# Side-chain chemistry at the interface between a nanobody and AF_1724

A largely helical surface that mixes charged and nonpolar side chains poses a double problem: a binder must cover the hydrocarbon without leaving charges stripped of both water and partners. The site considered here, on the uncharacterized protein AF_1724 from Archaeoglobus fulgidus, was of this kind. Variants of a 119-residue nanobody were compared in successive rounds, each against the best design so far. All structures and outcomes were computed by a predictive model, and none was confirmed by experiment.

Target sequence: MEEKFRNCILGLAVGDALGMPVEGLSIENIRQLYGEVRDFLPSPYGDLNAGEWTDDTEQMVVLAESILETVYFDPENFAERLKRWFLETNSRRIGPSSTKAISNLMRGVHWTRAGVFSDTCGAAMRVAPIGLVYHFSLNLVERYAEISARVTHTGTAAIGGAVAVAVAIACNVLDFSDEEMLEEVLRRVEAYDNLLAEKIRYANEISDRDVEYAVEKLGNSISSLDVVPMAFYSYFAGKDFEESLIKAVNAGGDADSIAAICGAIKGAKGFAIPERWLEGLKDREFLEELATKLYELHMRIVKLT

Starting nanobody: QVQLQESGGGLVQAGGSLRLSCAASGYIDESSAMGWYRQAPGKEREFVAAISSLGDTYYADSVKGRFTISRDNAKNTVYLQMNSLKPEDTAVYYCAAMYNEGKTYTEYWGQGTQVTVSS

Modelled complex:
């Protein structure tokens, strides 16, 4: 169980760092510049070194630290931590919906009203700690994932995307089969956004097709309607962690979010992360300690019940 | 279009006080947040303090209880009162304004003012 927590957190960061250099590029651009991305690269814009991650991993850490403080998910605590993070971060790869929502929070708008009507994937990309800590109750995972999304996003696909990712992680920690996990995800996501549910189902159905076909059918934009299904496609299409992450990164577009989500879900299943990626990952020890703290919190909660 | 001008830096003994000012020229509407960042030699720029357009204040842990940020909207100026200064506070201090205009997010930065705290 602890290894699944570790590989989920590290897998998210590895996916983020792998995708970071090719964010915004098409498959054709990636092929021409790099052939196939298989390892960490520095940003072509000079803002990040190889193995450094972006706002995806940073916001996941913010959510994890909020839960570690409050034990249960407290949206007011999370909102306060997001504001502090936004001021303190050196990253300027923050998505426009998150930027606007956090700016609303800074103006004193209550978290129940600060979120923007947007389907971008910012809520889904950070949600992993909820799926890990609360995996003993899929209904609680769903409720906390929804509330965590509403702090910044009110679009039905953004909320449904956060629920999909958190539930998939929880199911994988519980050793569900891929079919059992997918059924649980789809049943819950349908209540939020039918199109998202259908695209996640289709992602599984086309898992034997190549990445170019998948991007044509599912998309690779920053929308949760694209990112979340592409992450599920990459999860199903890869035989191991490495193959899934290479497929996710080389999808292009919002590649860091596709790969971060894929890495979180694949890691939660217990797939081993290639050591070469862990050796190159910025702040690996910090992320391992964070995962250990989340595991210890989970064990404390279940021991008291 | 917004220009930020810092002033009030200098040399001070440990335990002393300084007050930094940041005057903004141009239009900064009330939706902007303003703050202070600092960079010591060989270190990354770090957050010090910020004040929202509604007056909510935020502080780095290293300065809580010693520094106070305030804003005079009439003068379009932000102040950082720095008390109980330590040699570790030695840095170039930058004023920043974070502005959300329509669909665009924009950051404006000052040129910096040196603060040196001697032991």

Residues are numbered sequentially along each chain, not by an antibody scheme. In the starting complex, binder residues F47, A50, Y58 and M98 surrounded target L87, while binder D61 formed a salt bridge with target R84.

## Round 1: S32D

Binder S32, in CDR1, had no consistent contact with the target. When S32D was evaluated, the variant was predicted to bind more strongly than the starting design. The aspartate formed a salt bridge with target R107 and a hydrogen bond to target S103, and lay against both residues and M106. A carboxylate probably suited this position because it could serve a cation and a hydroxyl together. S32D was carried forward.

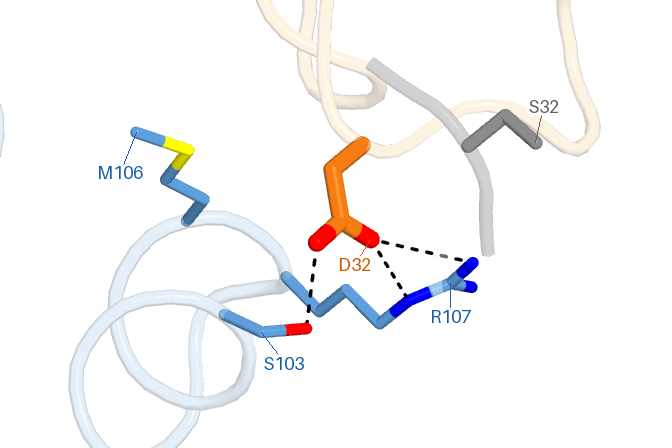
S32D beside target S103, M106 and R107, with the old side chain in gray, the new one in orange and target residues in blue. In every panel, a dashed line is a polar contact in that particular model; the discussion ignores those that don't recur across predictions.

## Round 2: K103H

Binder K103, in CDR3, lacked a regular partner on the target. According to the model, K103H probably left recognition intact. Histidine found no partner either, and binder N100 lost its packing against target S103 at no evident cost. Lysine was retained.

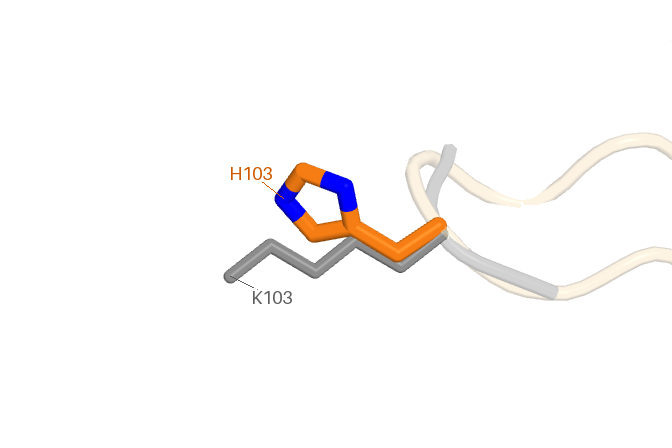
The binder mutation K103H, with no target residue near enough to be drawn.

## Round 3: D56K

Binder D56, in CDR2, made no persistent contact with the target. D56K reversed its charge, and the prediction was a far worse binder. The variant could not be placed on the target with confidence, so its contacts offered no explanation. Aspartate was retained.

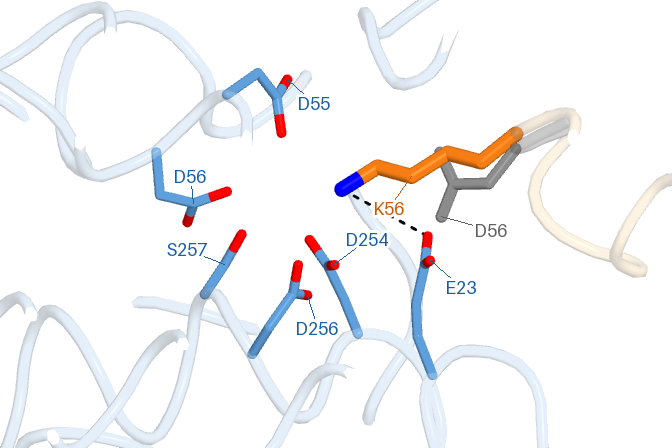
D56K, with the previous binder superposed on the new pose and target E23, D55, D56, D254, D256 and S257 drawn.

## Round 4: E107W

Binder E107, in CDR3, formed a salt bridge with target R92. The E107W change greatly decreased the predicted affinity, and no reliable binding geometry emerged. Loss of the charge pair, the bulk of the indole, or both may have been responsible. The mutation was discarded.

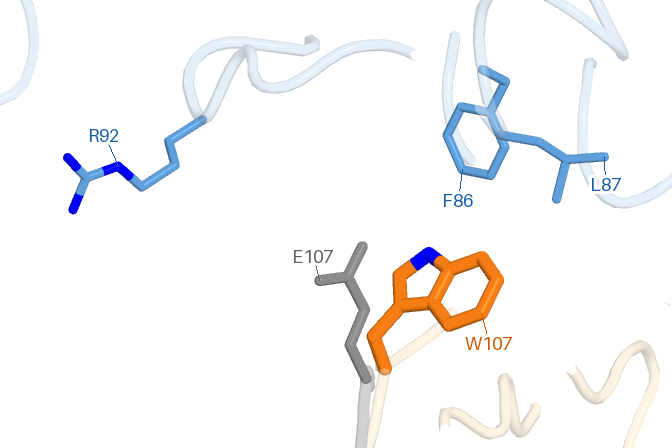
E107W, shown with target F86, L87 and R92.

## Round 5: D56N

D56N replaced the CDR2 aspartate, which had no regular target partner, with a neutral amide of similar size. With this swap, the nanobody ended up a far weaker binder in the model, and its placement was uncertain. Since both lysine and asparagine fared badly, the carboxylate itself seemed to matter, perhaps for loop shape or for longer-range attraction to the site's basic residues. Direct contacts did not account for the effect, and D56 stayed.

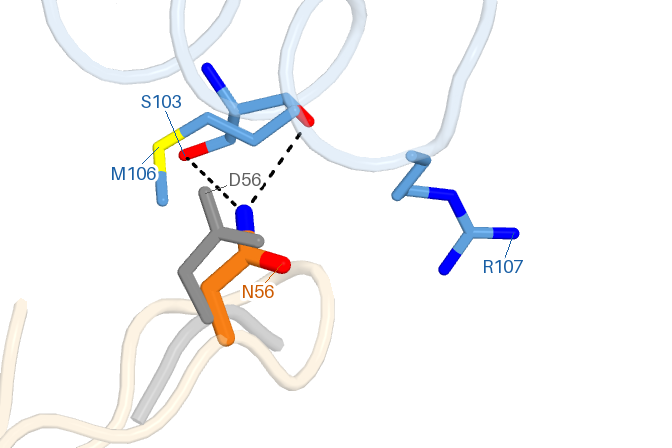
D56N, with the previous binder superposed on the new pose and target S103, M106 and R107 drawn.

## Round 6: K103Y

K103Y put an aromatic ring in place of the unengaged CDR3 lysine. On evaluation, this variant was predicted to bind more strongly than the best design so far. The tyrosine rested against target P96 and K100. A proline ring and the methylene groups of lysine offer good surfaces for aromatic packing, and tyrosine may have reached them where the smaller histidine could not. K103Y was carried forward alongside S32D.

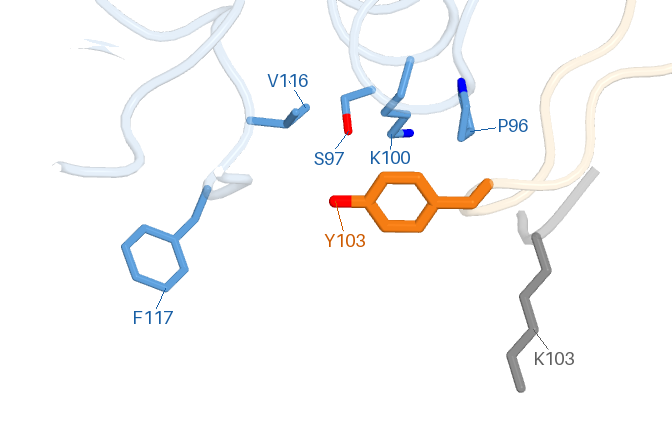
K103Y, shown with target P96, S97, K100, V116 and F117.

## Round 7: E30Y

Binder E30, in CDR1, only grazed target R107. Per the model, E30Y probably impaired recognition of the target. The tyrosine's backbone hydrogen-bonded to R107, and binder N100 gained packing against target K100, so the new contacts did not explain the decline. Removing a negative charge near the arginine may have outweighed them. Glutamate was kept.

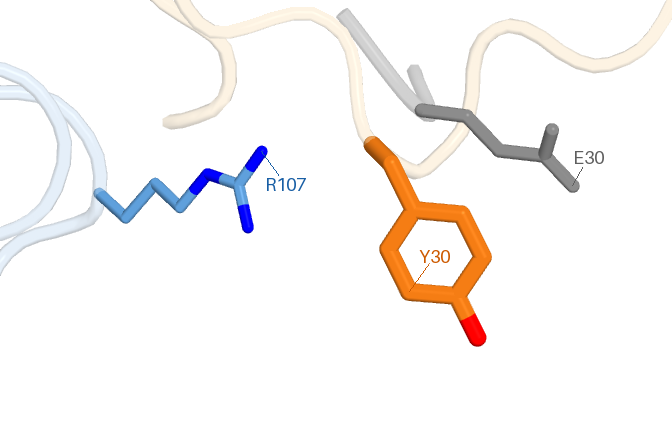
E30Y, shown with target R107.

## Round 8: N100S

Binder N100, in CDR3, lay against target S103. N100S shortened the side chain and gave a worse predicted binder. The serine hydrogen-bonded to S103, and binder S53 gained a hydrogen bond to the backbone of target M106, but the bond from binder E44 to target N90 disappeared. The new bonds apparently did not repay the loss of that interaction and of the asparagine's packing. The mutation was dropped.

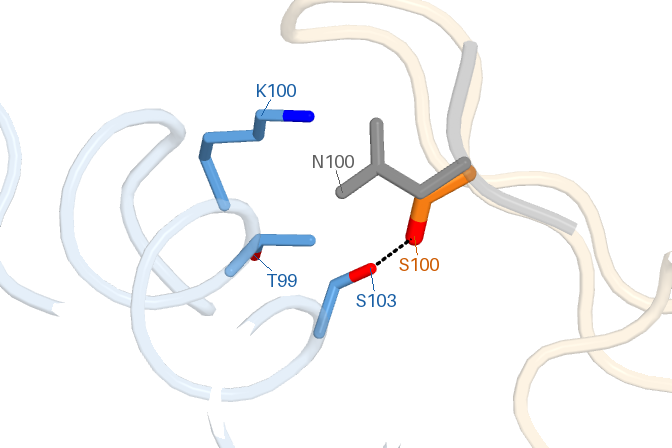
N100S, shown with target T99, K100 and S103.

## Round 9: Y58W

Binder Y58, in CDR2, hydrogen-bonded to target K83 and leaned on target L87. The Y58W change greatly increased the nanobody's computed affinity. Tryptophan spread across target K83, R84 and L87, and hydrogen-bonded to target E80 in place of K83. The broad indole probably covered the leucine and the nonpolar stems of both basic residues while presenting its NH to the glutamate. Y58W joined S32D/K103Y in the best design so far.

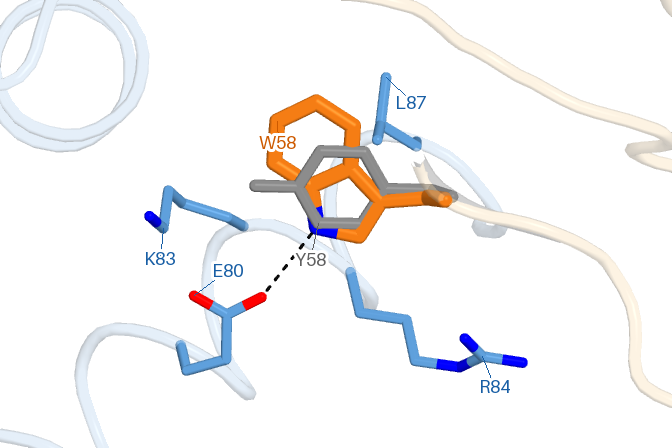
Y58W, shown with target E80, K83, R84 and L87.

## Round 10: L54D

Binder L54, in CDR2, rested on target R107. With L54D swapped in, the nanobody became a weaker binder in the prediction. The aspartate sat against target G108 and formed no salt bridge with the arginine, while binder S52 gained a hydrogen bond to the backbone of target M106. Nonpolar contact with R107 seemed more useful here than an opposite charge, and leucine was retained.

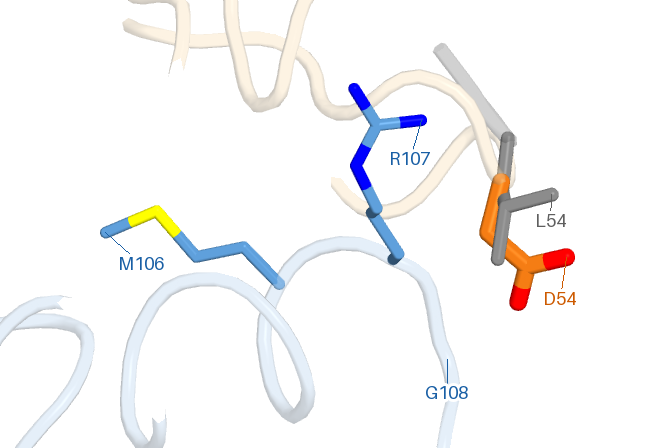
L54D, shown with target M106, R107 and G108.

## Round 11: W58M

Binder W58 covered target K83, R84 and L87 and hydrogen-bonded to target E80. When W58M was evaluated, its modelled binding was far weaker than that of the best design so far, and no trustworthy pose was obtained. Methionine lacks the flat ring and hydrogen-bond donor shared by tyrosine and tryptophan, which suggested that hydrophobicity alone was insufficient. Tryptophan stayed.

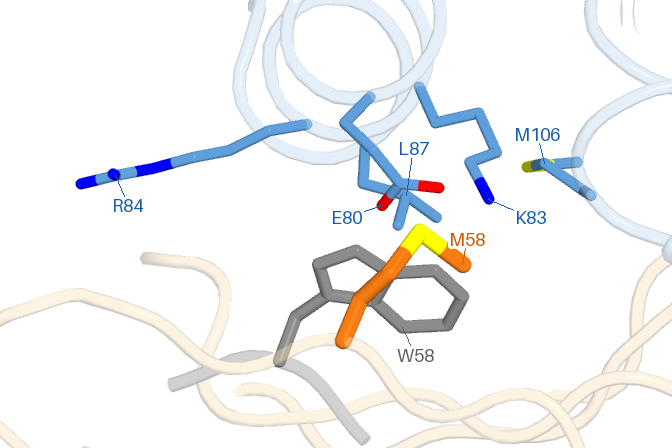
W58M, shown with target E80, K83, R84, L87 and M106.

## Round 12: S52T

Binder S52, in CDR2, made only marginal contact with target M106. The model indicated that S52T probably impaired recognition. Threonine touched M106 just as lightly, but binder W58 lost its hydrogen bond to target E80. The added methyl group may have shifted the loop enough to disturb that bond. Serine was kept.

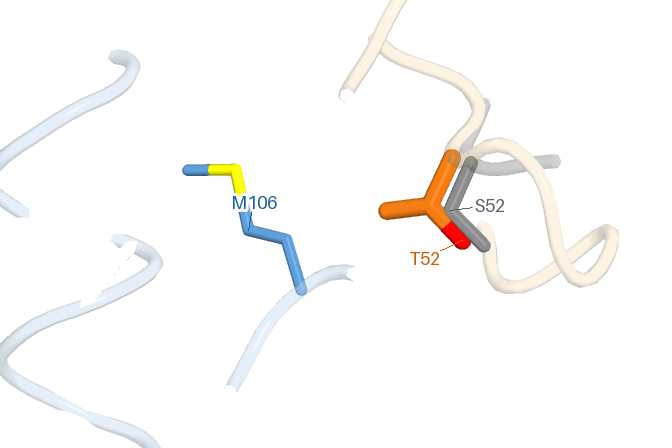
S52T, shown with target M106.

## Round 13: L54G

L54G removed the CDR2 side chain that lay against target R107. The computed result was a worse binder. Glycine made no lasting contact, although hydrogen bonds appeared from binder R45 to target N90 and from binder S52 to the backbone of target M106. As with aspartate, lost packing against R107 was the likely cost, and leucine remained.

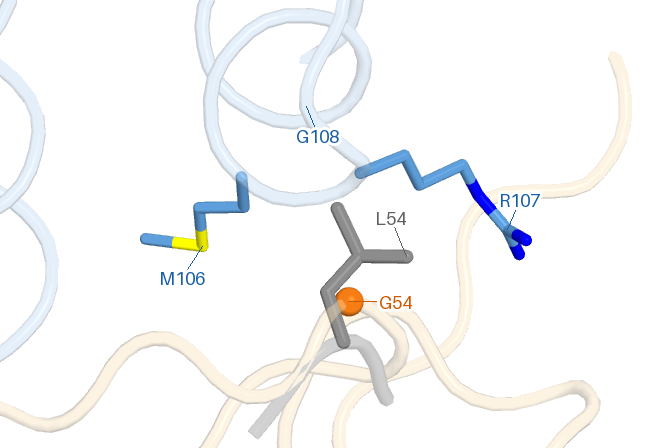
L54G, shown with target M106, R107 and G108.

## Round 14: A50Y

Binder A50, in CDR2, was among the residues enclosing target L87. The A50Y change sharply decreased the expected affinity, and the model could not settle on a dependable complex. A tyrosine ring probably did not fit where a methyl group already met the leucine. Alanine was retained.

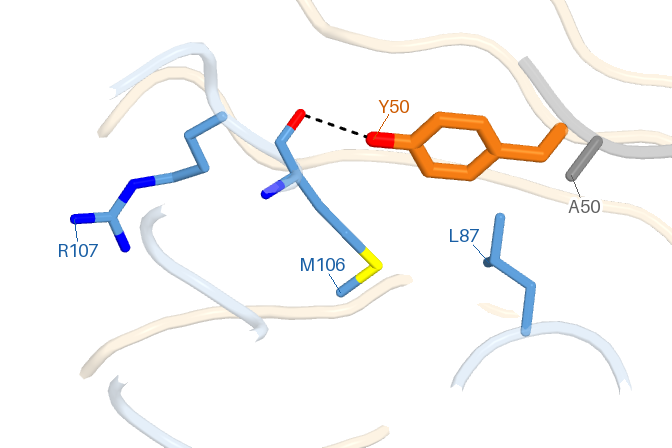
A50Y, shown with target L87, M106 and R107.

## S32D/Y58W/K103Y and the preferences of the site

The best design overall was S32D/Y58W/K103Y. Its interface was modelled with confidence, and it was predicted to bind far more strongly than the starting nanobody.

Final sequence: QVQLQESGGGLVQAGGSLRLSCAASGYIDESDAMGWYRQAPGKEREFVAAISSLGDTWYADSVKGRFTISRDNAKNTVYLQMNSLKPEDTAVYYCAAMYNEGYTYTEYWGQGTQVTVSS

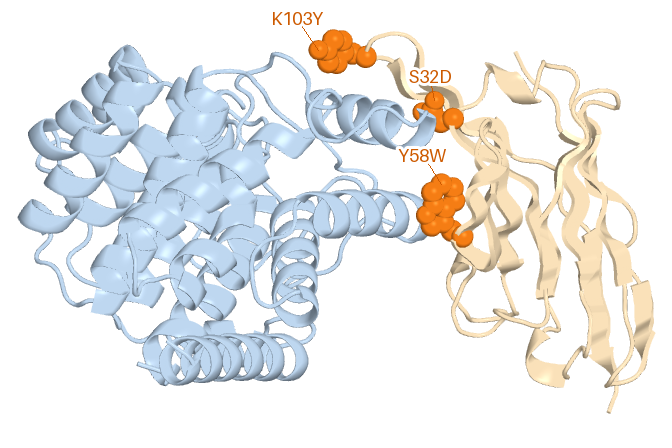
The whole final complex, with the target in pale blue, the binder in pale orange and the S32D/Y58W/K103Y side chains as orange spheres.

The predictions favored a close nonpolar enclosure of target L87, built from binder F47, M98, a small residue at position 50 and a large aromatic at position 58. Tryptophan was the best residue tried at 58, where it also engaged target E80, K83 and R84. Aromatic packing continued in CDR3, with binder Y103 on target P96 and K100, and binder Y105 on target F86 and T99.

Around this packing, the predictions favored acidic binder residues. D32 paired with target R107, and D61, which was never varied, paired with target R84. Binder E30, D56 and E107 were also better kept than replaced, although the final contacts did not fully explain why. Binder position 54, despite lying beside an arginine, preferred leucine to aspartate or glycine.

The changes to avoid, on these predictions, were removing the binder's acids at 30, 56 or 107, adding bulk at 50 or 52, shortening the side chain at 54 or 100, and giving up the ring at 58. An added hydrogen bond did not reliably make up for lost packing or charge.